Fitting a helical minibinder to a DUF1048 domain-containing protein

This site on a DUF1048 domain-containing protein from Actinomycetes posed a problem of mixed chemistry. Aromatic and aliphatic side chains lay among lysines, arginines and carboxylates, so a binder had to cover greasy surface while leaving charged groups with either partners or water.

The target sequence was: MPGFLEKIIGDGEQKKRWKQYRARVKGLPAPFRTAADGLERYLLYRAALAKGDVVMSMHEELVTILEGAAAQKAPVRSVLGPDPVQFADALLSKFAAGEWIDHEQQHLLAAIDQAGALERGGAR

The starting minibinder, 73 residues long, was: NDNEEFWEREFQKAIRIVETQLREKRRAGSPTAEDLEELLRWLKRAAREFKDDPDELRFVVRIAYAALRRLAQ

Every structure and outcome here was predicted by computer, and none was measured in an assay. The binder met the target with three helices, the third supplying most of the contacts. Each mutant was made from the running best, initially the starting design, and compared with it.

1. Asp55Trp changed a helix 3 aspartate that formed salt bridges with target Arg22 and Lys26 and a backbone hydrogen bond to target Trp18. The mutant ranked worse. Tryptophan kept the backbone bond and lay against target Trp18, Tyr21, Arg22 and Val25, but the salt bridges went, as did that between binder Glu56 and target Lys15. The added packing apparently could not repay the lost charge pairing.

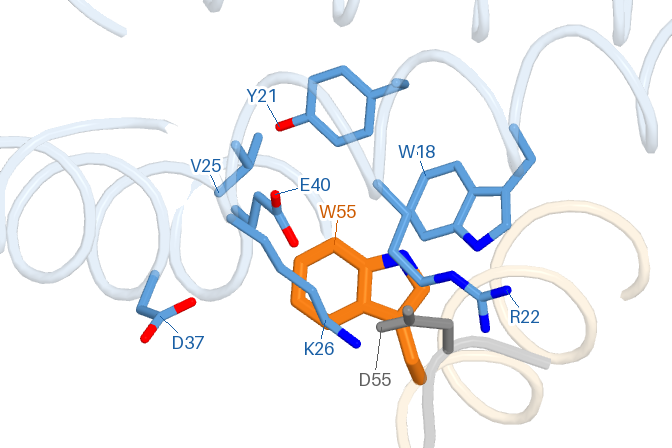
Asp55Trp near target Trp18, Tyr21, Arg22, Val25 and Lys26, with the old side chain gray, the new one orange and target residues blue. Here and below, any dashes link polar atoms that lie close in one sampled model; a bond that most other predictions lack is treated as absent in the text.

2. Arg58Val replaced a helix 3 arginine that paired with target Asp37 and Glu40 and rested against Trp18 and the like-charged Arg22. It ranked worse than the running best. Valine reached only Trp18, and binder Asn3 lost its hydrogen bonds to target Asp37 and Arg41. The salt bridges probably mattered more than any repulsion from Arg22.

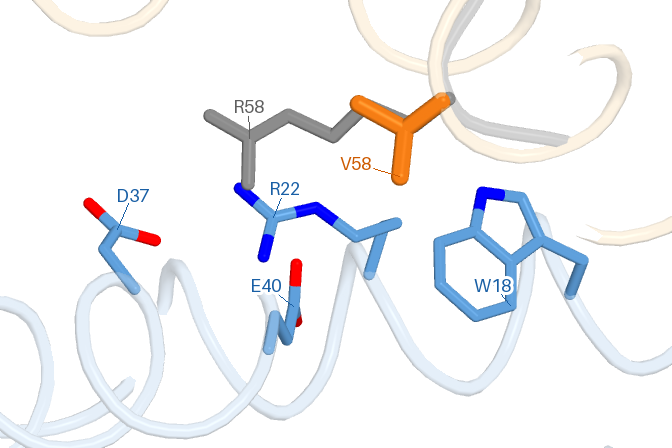
Arg58Val beside target Trp18, Arg22, Asp37 and Glu40.

3. Asp55Ile put a branched hydrocarbon in place of the aspartate paired with target Arg22 and Lys26. This mutant ranked far worse. Isoleucine still touched Arg22 and kept the backbone bond to target Trp18, but the salt bridges and binder Asn3's hydrogen bonds disappeared. Leaving the basic patch without its counter-charge was the likely cost.

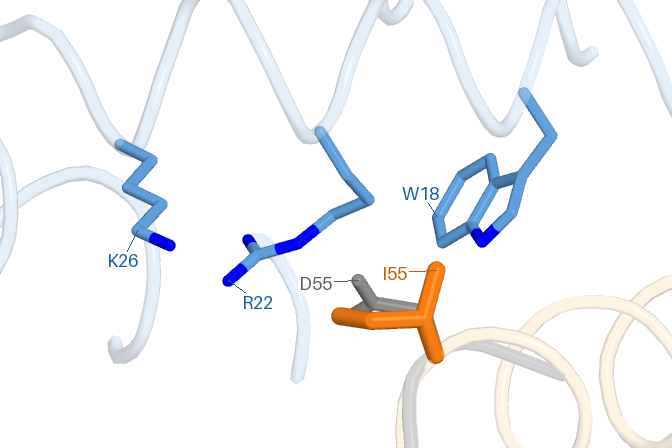
Asp55Ile with target Trp18, Arg22 and Lys26.

4. Leu71His altered the end of helix 3, where leucine leaned on target Phe4. The ranking was essentially unchanged, and leucine stayed. Histidine touched the same ring, suggesting that this contact tolerated a more polar partner.

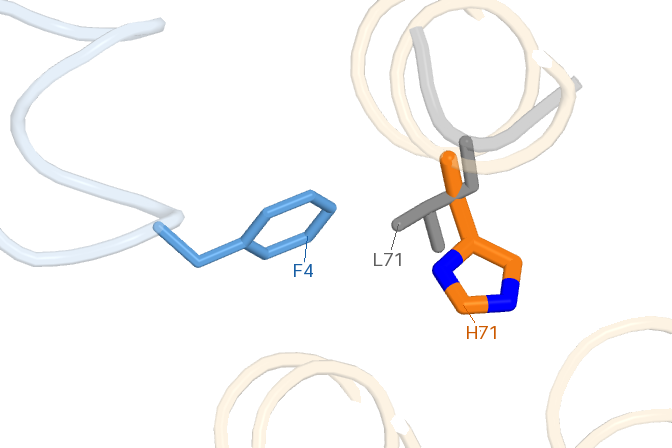
Leu71His next to target Phe4.

5. Arg58Lys exchanged the cation that bridged to target Asp37 and Glu40. It ranked about level with the running best and was not kept. Lysine preserved those bridges and the contact with target Trp18. Binder Asn3 lost its hydrogen bonds here too, which pointed to charge as the more likely thing missing from the valine mutant.

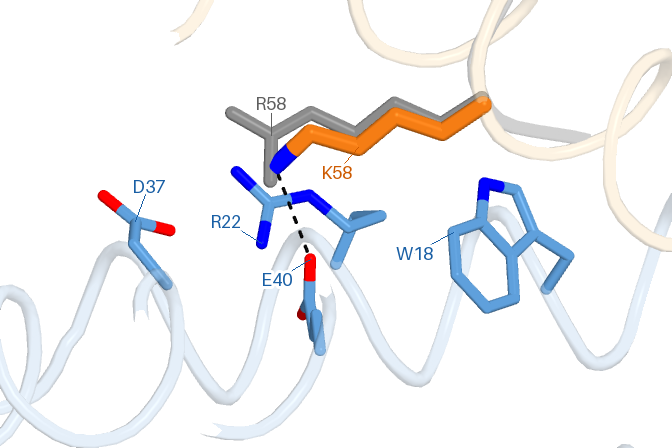
Arg58Lys among target Trp18, Arg22, Asp37 and Glu40.

6. Ile63Met changed a helix 3 residue that sat against target Ile8 and Ile9. The mutant ranked better and became the running best. Methionine gave up Ile8, kept Ile9 and extended to target Gly52, Val55 and Met56. Nearby, binder Phe59 picked up target Ile9, and binder Arg62 picked up target Val55. The longer, unbranched chain seemed to fit further into this nonpolar patch.

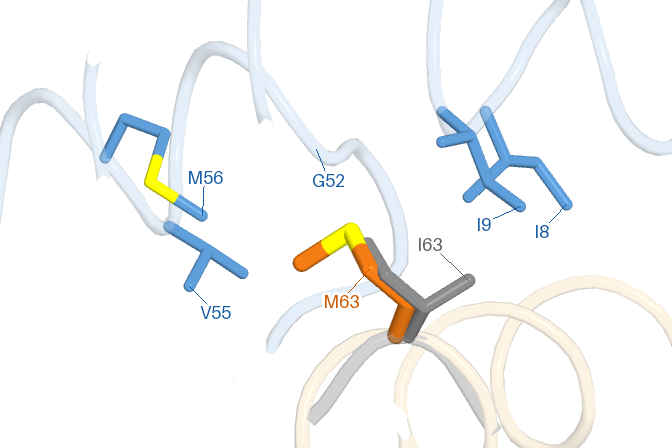
Ile63Met amid target Ile8, Ile9, Gly52, Val55 and Met56.

7. Asp55Gly, made with Met63 in place, removed the side chain that paired with target Arg22 and Lys26. The result ranked worse. Only the backbone hydrogen bond to target Trp18 remained at this position. Lost charge pairing was again a plausible cause, and glycine may also have loosened the helix.

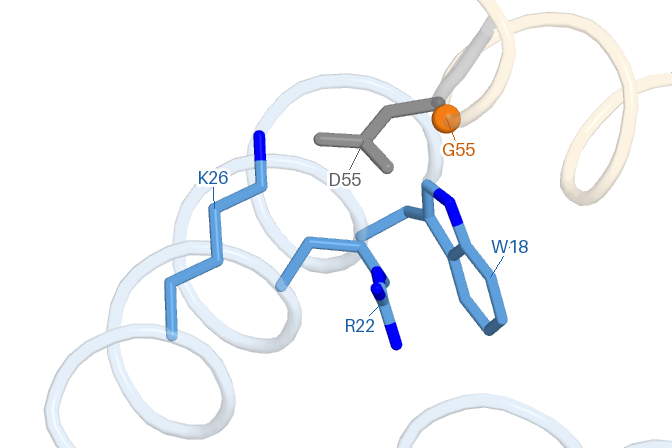
Asp55Gly facing target Trp18, Arg22 and Lys26.

8. Arg62Leu replaced a helix 3 arginine that touched target Leu44, Val55 and His59. Its original hydrogen bonds to His59 and the target Glu40 backbone were absent in the running best. Ranking better, this mutant was carried forward. Leucine held the same neighbours and added target Trp18. It probably supplied the packing without the cost of taking an unpaired charge out of water.

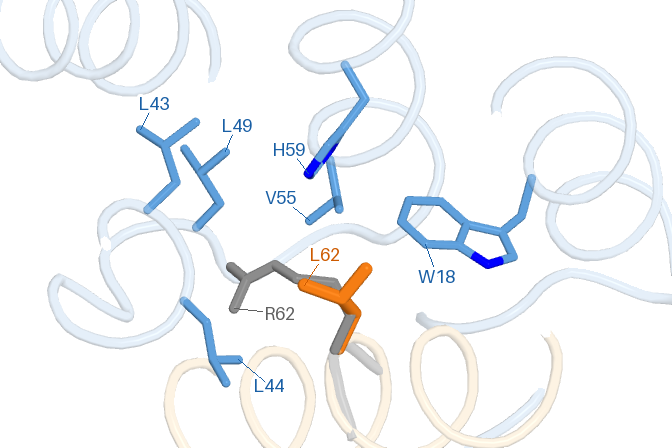
Arg62Leu surrounded by target Trp18, Leu44, Val55 and His59.

9. Leu62Ala shortened the new leucine, which lay among target Trp18, Leu44, Val55 and His59. It ranked worse, so leucine remained. Alanine only grazed Leu44. Since alanine was uncharged too, the comparison suggested that this position needed enough hydrophobic bulk to fill the space.

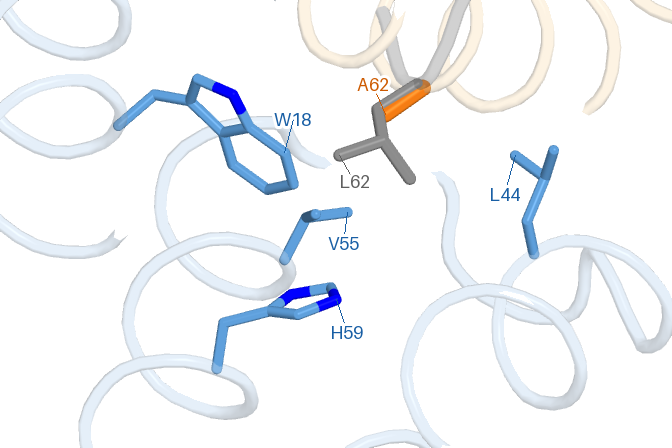
Leu62Ala with target Trp18, Leu44, Val55 and His59.

10. Asp53Arg reversed the charge of a binder loop residue that had no lasting contact with the target. The ranking hardly moved, and the change was dropped. Arginine found no stable partner either, which probably explained the indifference to charge, although some contacts shifted elsewhere.

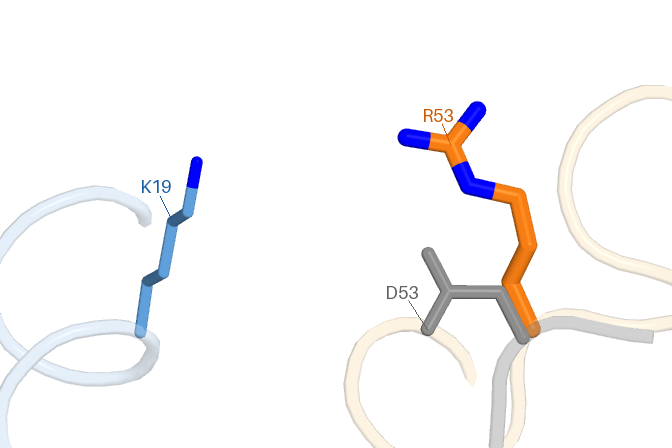
Asp53Arg shown with target Lys19.

11. Glu38Asp shortened a helix 2 glutamate that touched target Leu5 and hydrogen-bonded to its backbone. The mutant ranked about the same, leaving the running best in place. Aspartate kept the packing without the hydrogen bond, so that bond appeared to contribute little.

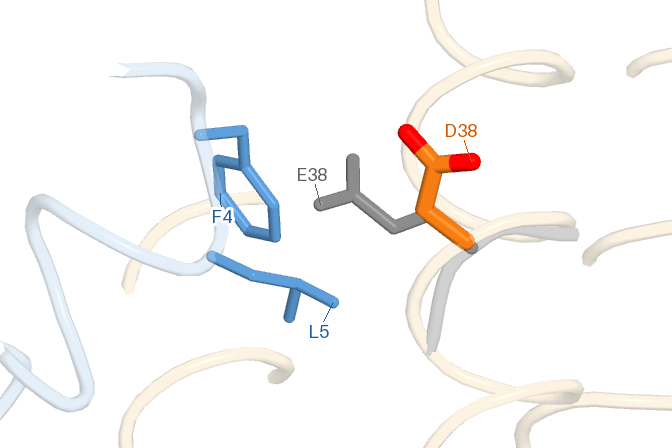
Glu38Asp beside target Phe4 and Leu5.

12. Glu56Ser changed a helix 3 glutamate that lay along target Lys15 and formed a salt bridge with it. It ranked neither better nor worse, and glutamate stayed. Serine hydrogen-bonded to target Lys19 instead. Either the new bond compensated, or the original bridge was worth little.

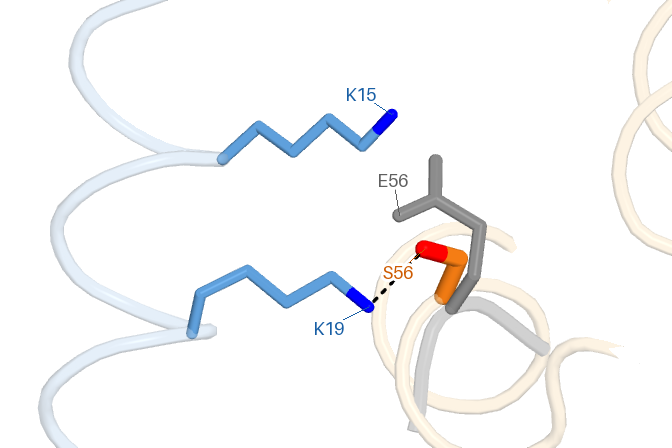
Glu56Ser near target Lys15 and Lys19.

13. Asp55Gly, now on the design carrying both Leu62 and Met63, again removed the partner of target Arg22 and Lys26. This mutant ranked worse. Glycine retained just the backbone bond to target Trp18. The improved packing at position 62 apparently had not made the aspartate dispensable.

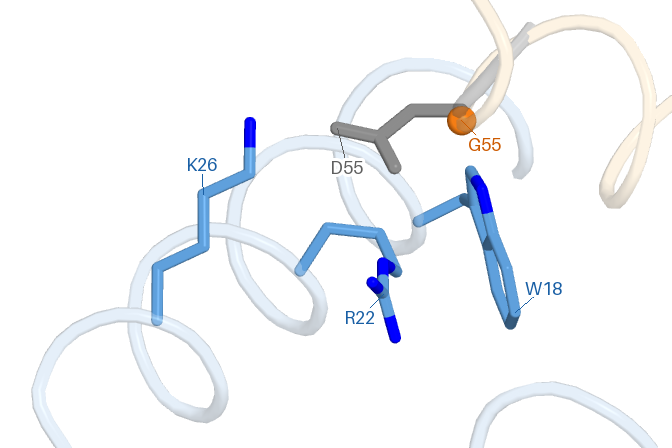
Asp55Gly alongside target Trp18, Arg22 and Lys26.

14. Glu56Gly removed the side chain paired with target Lys15. The ranking held roughly steady, and the change was not adopted. Glycine made no persistent contact, but binder Glu49 formed a salt bridge with Lys15 and binder Phe50 settled against it. These neighbours may have covered for the loss.

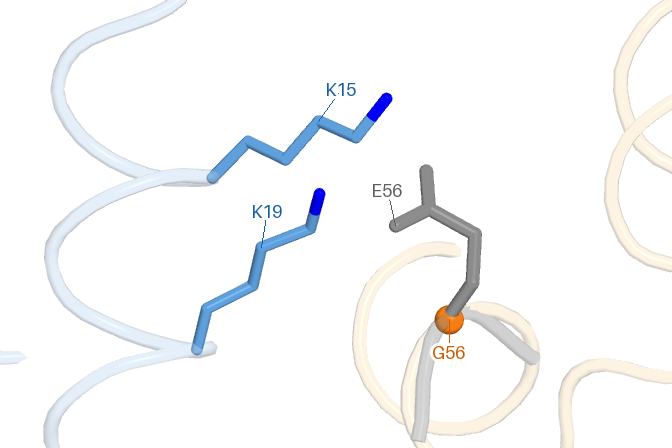
Glu56Gly with target Lys15 and Lys19.

15. Leu39Tyr enlarged a helix 2 residue that rested on target Leu5. It ranked worse, even though tyrosine reached target Phe4 and Ile9 as well. Binder Phe59 lost Ile9, binder Glu38 lost its bond to the Leu5 backbone, and binder Arg70 approached the like-charged target Lys7. The bulky ring may have disturbed the surrounding fit, though the contacts identified no single cause.

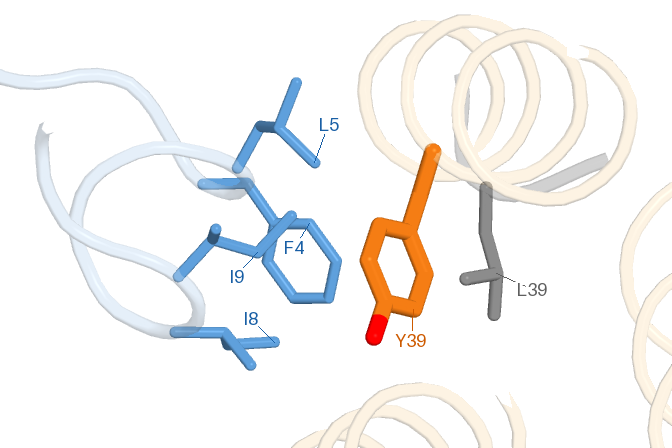
Leu39Tyr near target Phe4, Leu5, Ile8 and Ile9.

16. Glu38Ser cut back the glutamate that touched target Leu5 and bonded to its backbone. This ranked on a par with the running best, which was retained. Serine scarcely brushed Leu5, supporting the inference that position 38 bore little of the load.

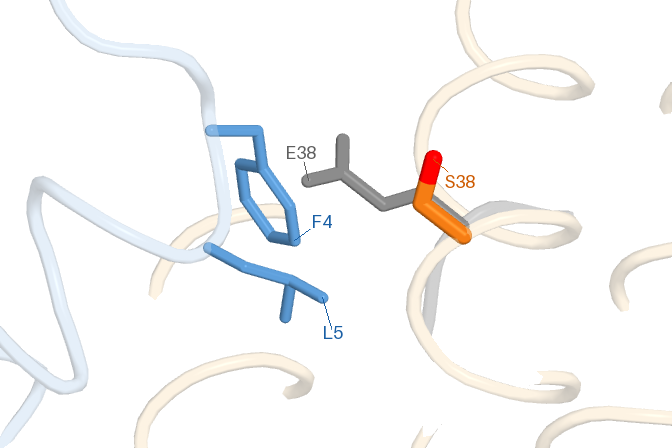
Glu38Ser next to target Phe4 and Leu5.

17. Tyr65Phe removed the hydroxyl from a helix 3 ring lying against target Leu44. No clear difference in rank emerged, and tyrosine stayed. Phenylalanine kept the Leu44 contact, so the hydroxyl seemed unnecessary.

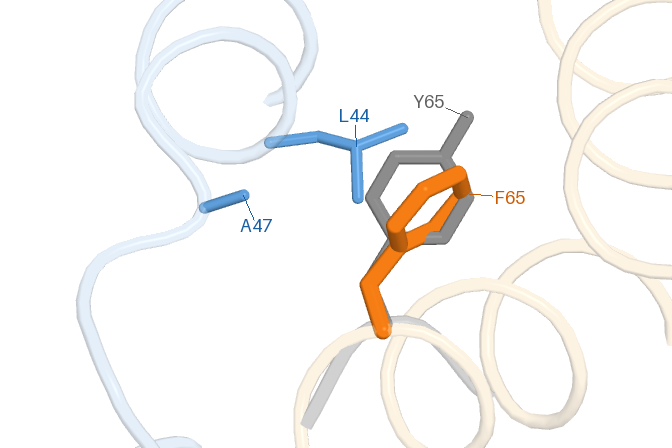
Tyr65Phe beside target Leu44 and Ala47.

The best design overall combined Ile63Met and Arg62Leu. It ranked far better than the start, and its interface was predicted with confidence.

Its sequence was: NDNEEFWEREFQKAIRIVETQLREKRRAGSPTAEDLEELLRWLKRAAREFKDDPDELRFVVLMAYAALRRLAQ

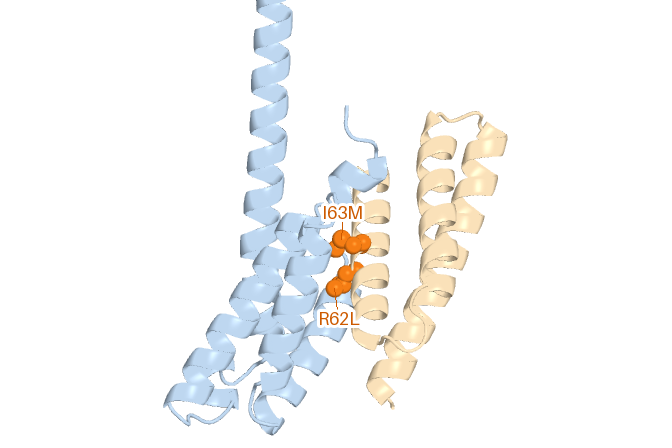
The whole final complex, with the target pale blue, the binder pale orange, and binder Leu62 and Met63 as orange spheres.

The predictions favored a hydrophobic centre on helix 3. Binder position 62 did best with leucine against target Trp18, Leu44, Val55 and His59, and position 63 with a flexible methionine reaching target Ile9, Gly52 and Val55. Binder Phe6, Trp7, Trp42 and Phe59 also lined the interface, but they were never changed, so their importance went untested.

Beside that centre, the predictions favored matched charges: aspartate at binder position 55 for target Arg22 and Lys26, and arginine or lysine at 58 for target Asp37 and Glu40. Binder positions 38, 53, 56, 65 and 71 tolerated the changes tried. For predicted binding, the things to avoid were uncharged replacements at 55 or 58, an unpaired arginine or undersized alanine at 62, and a bulky tyrosine at 39.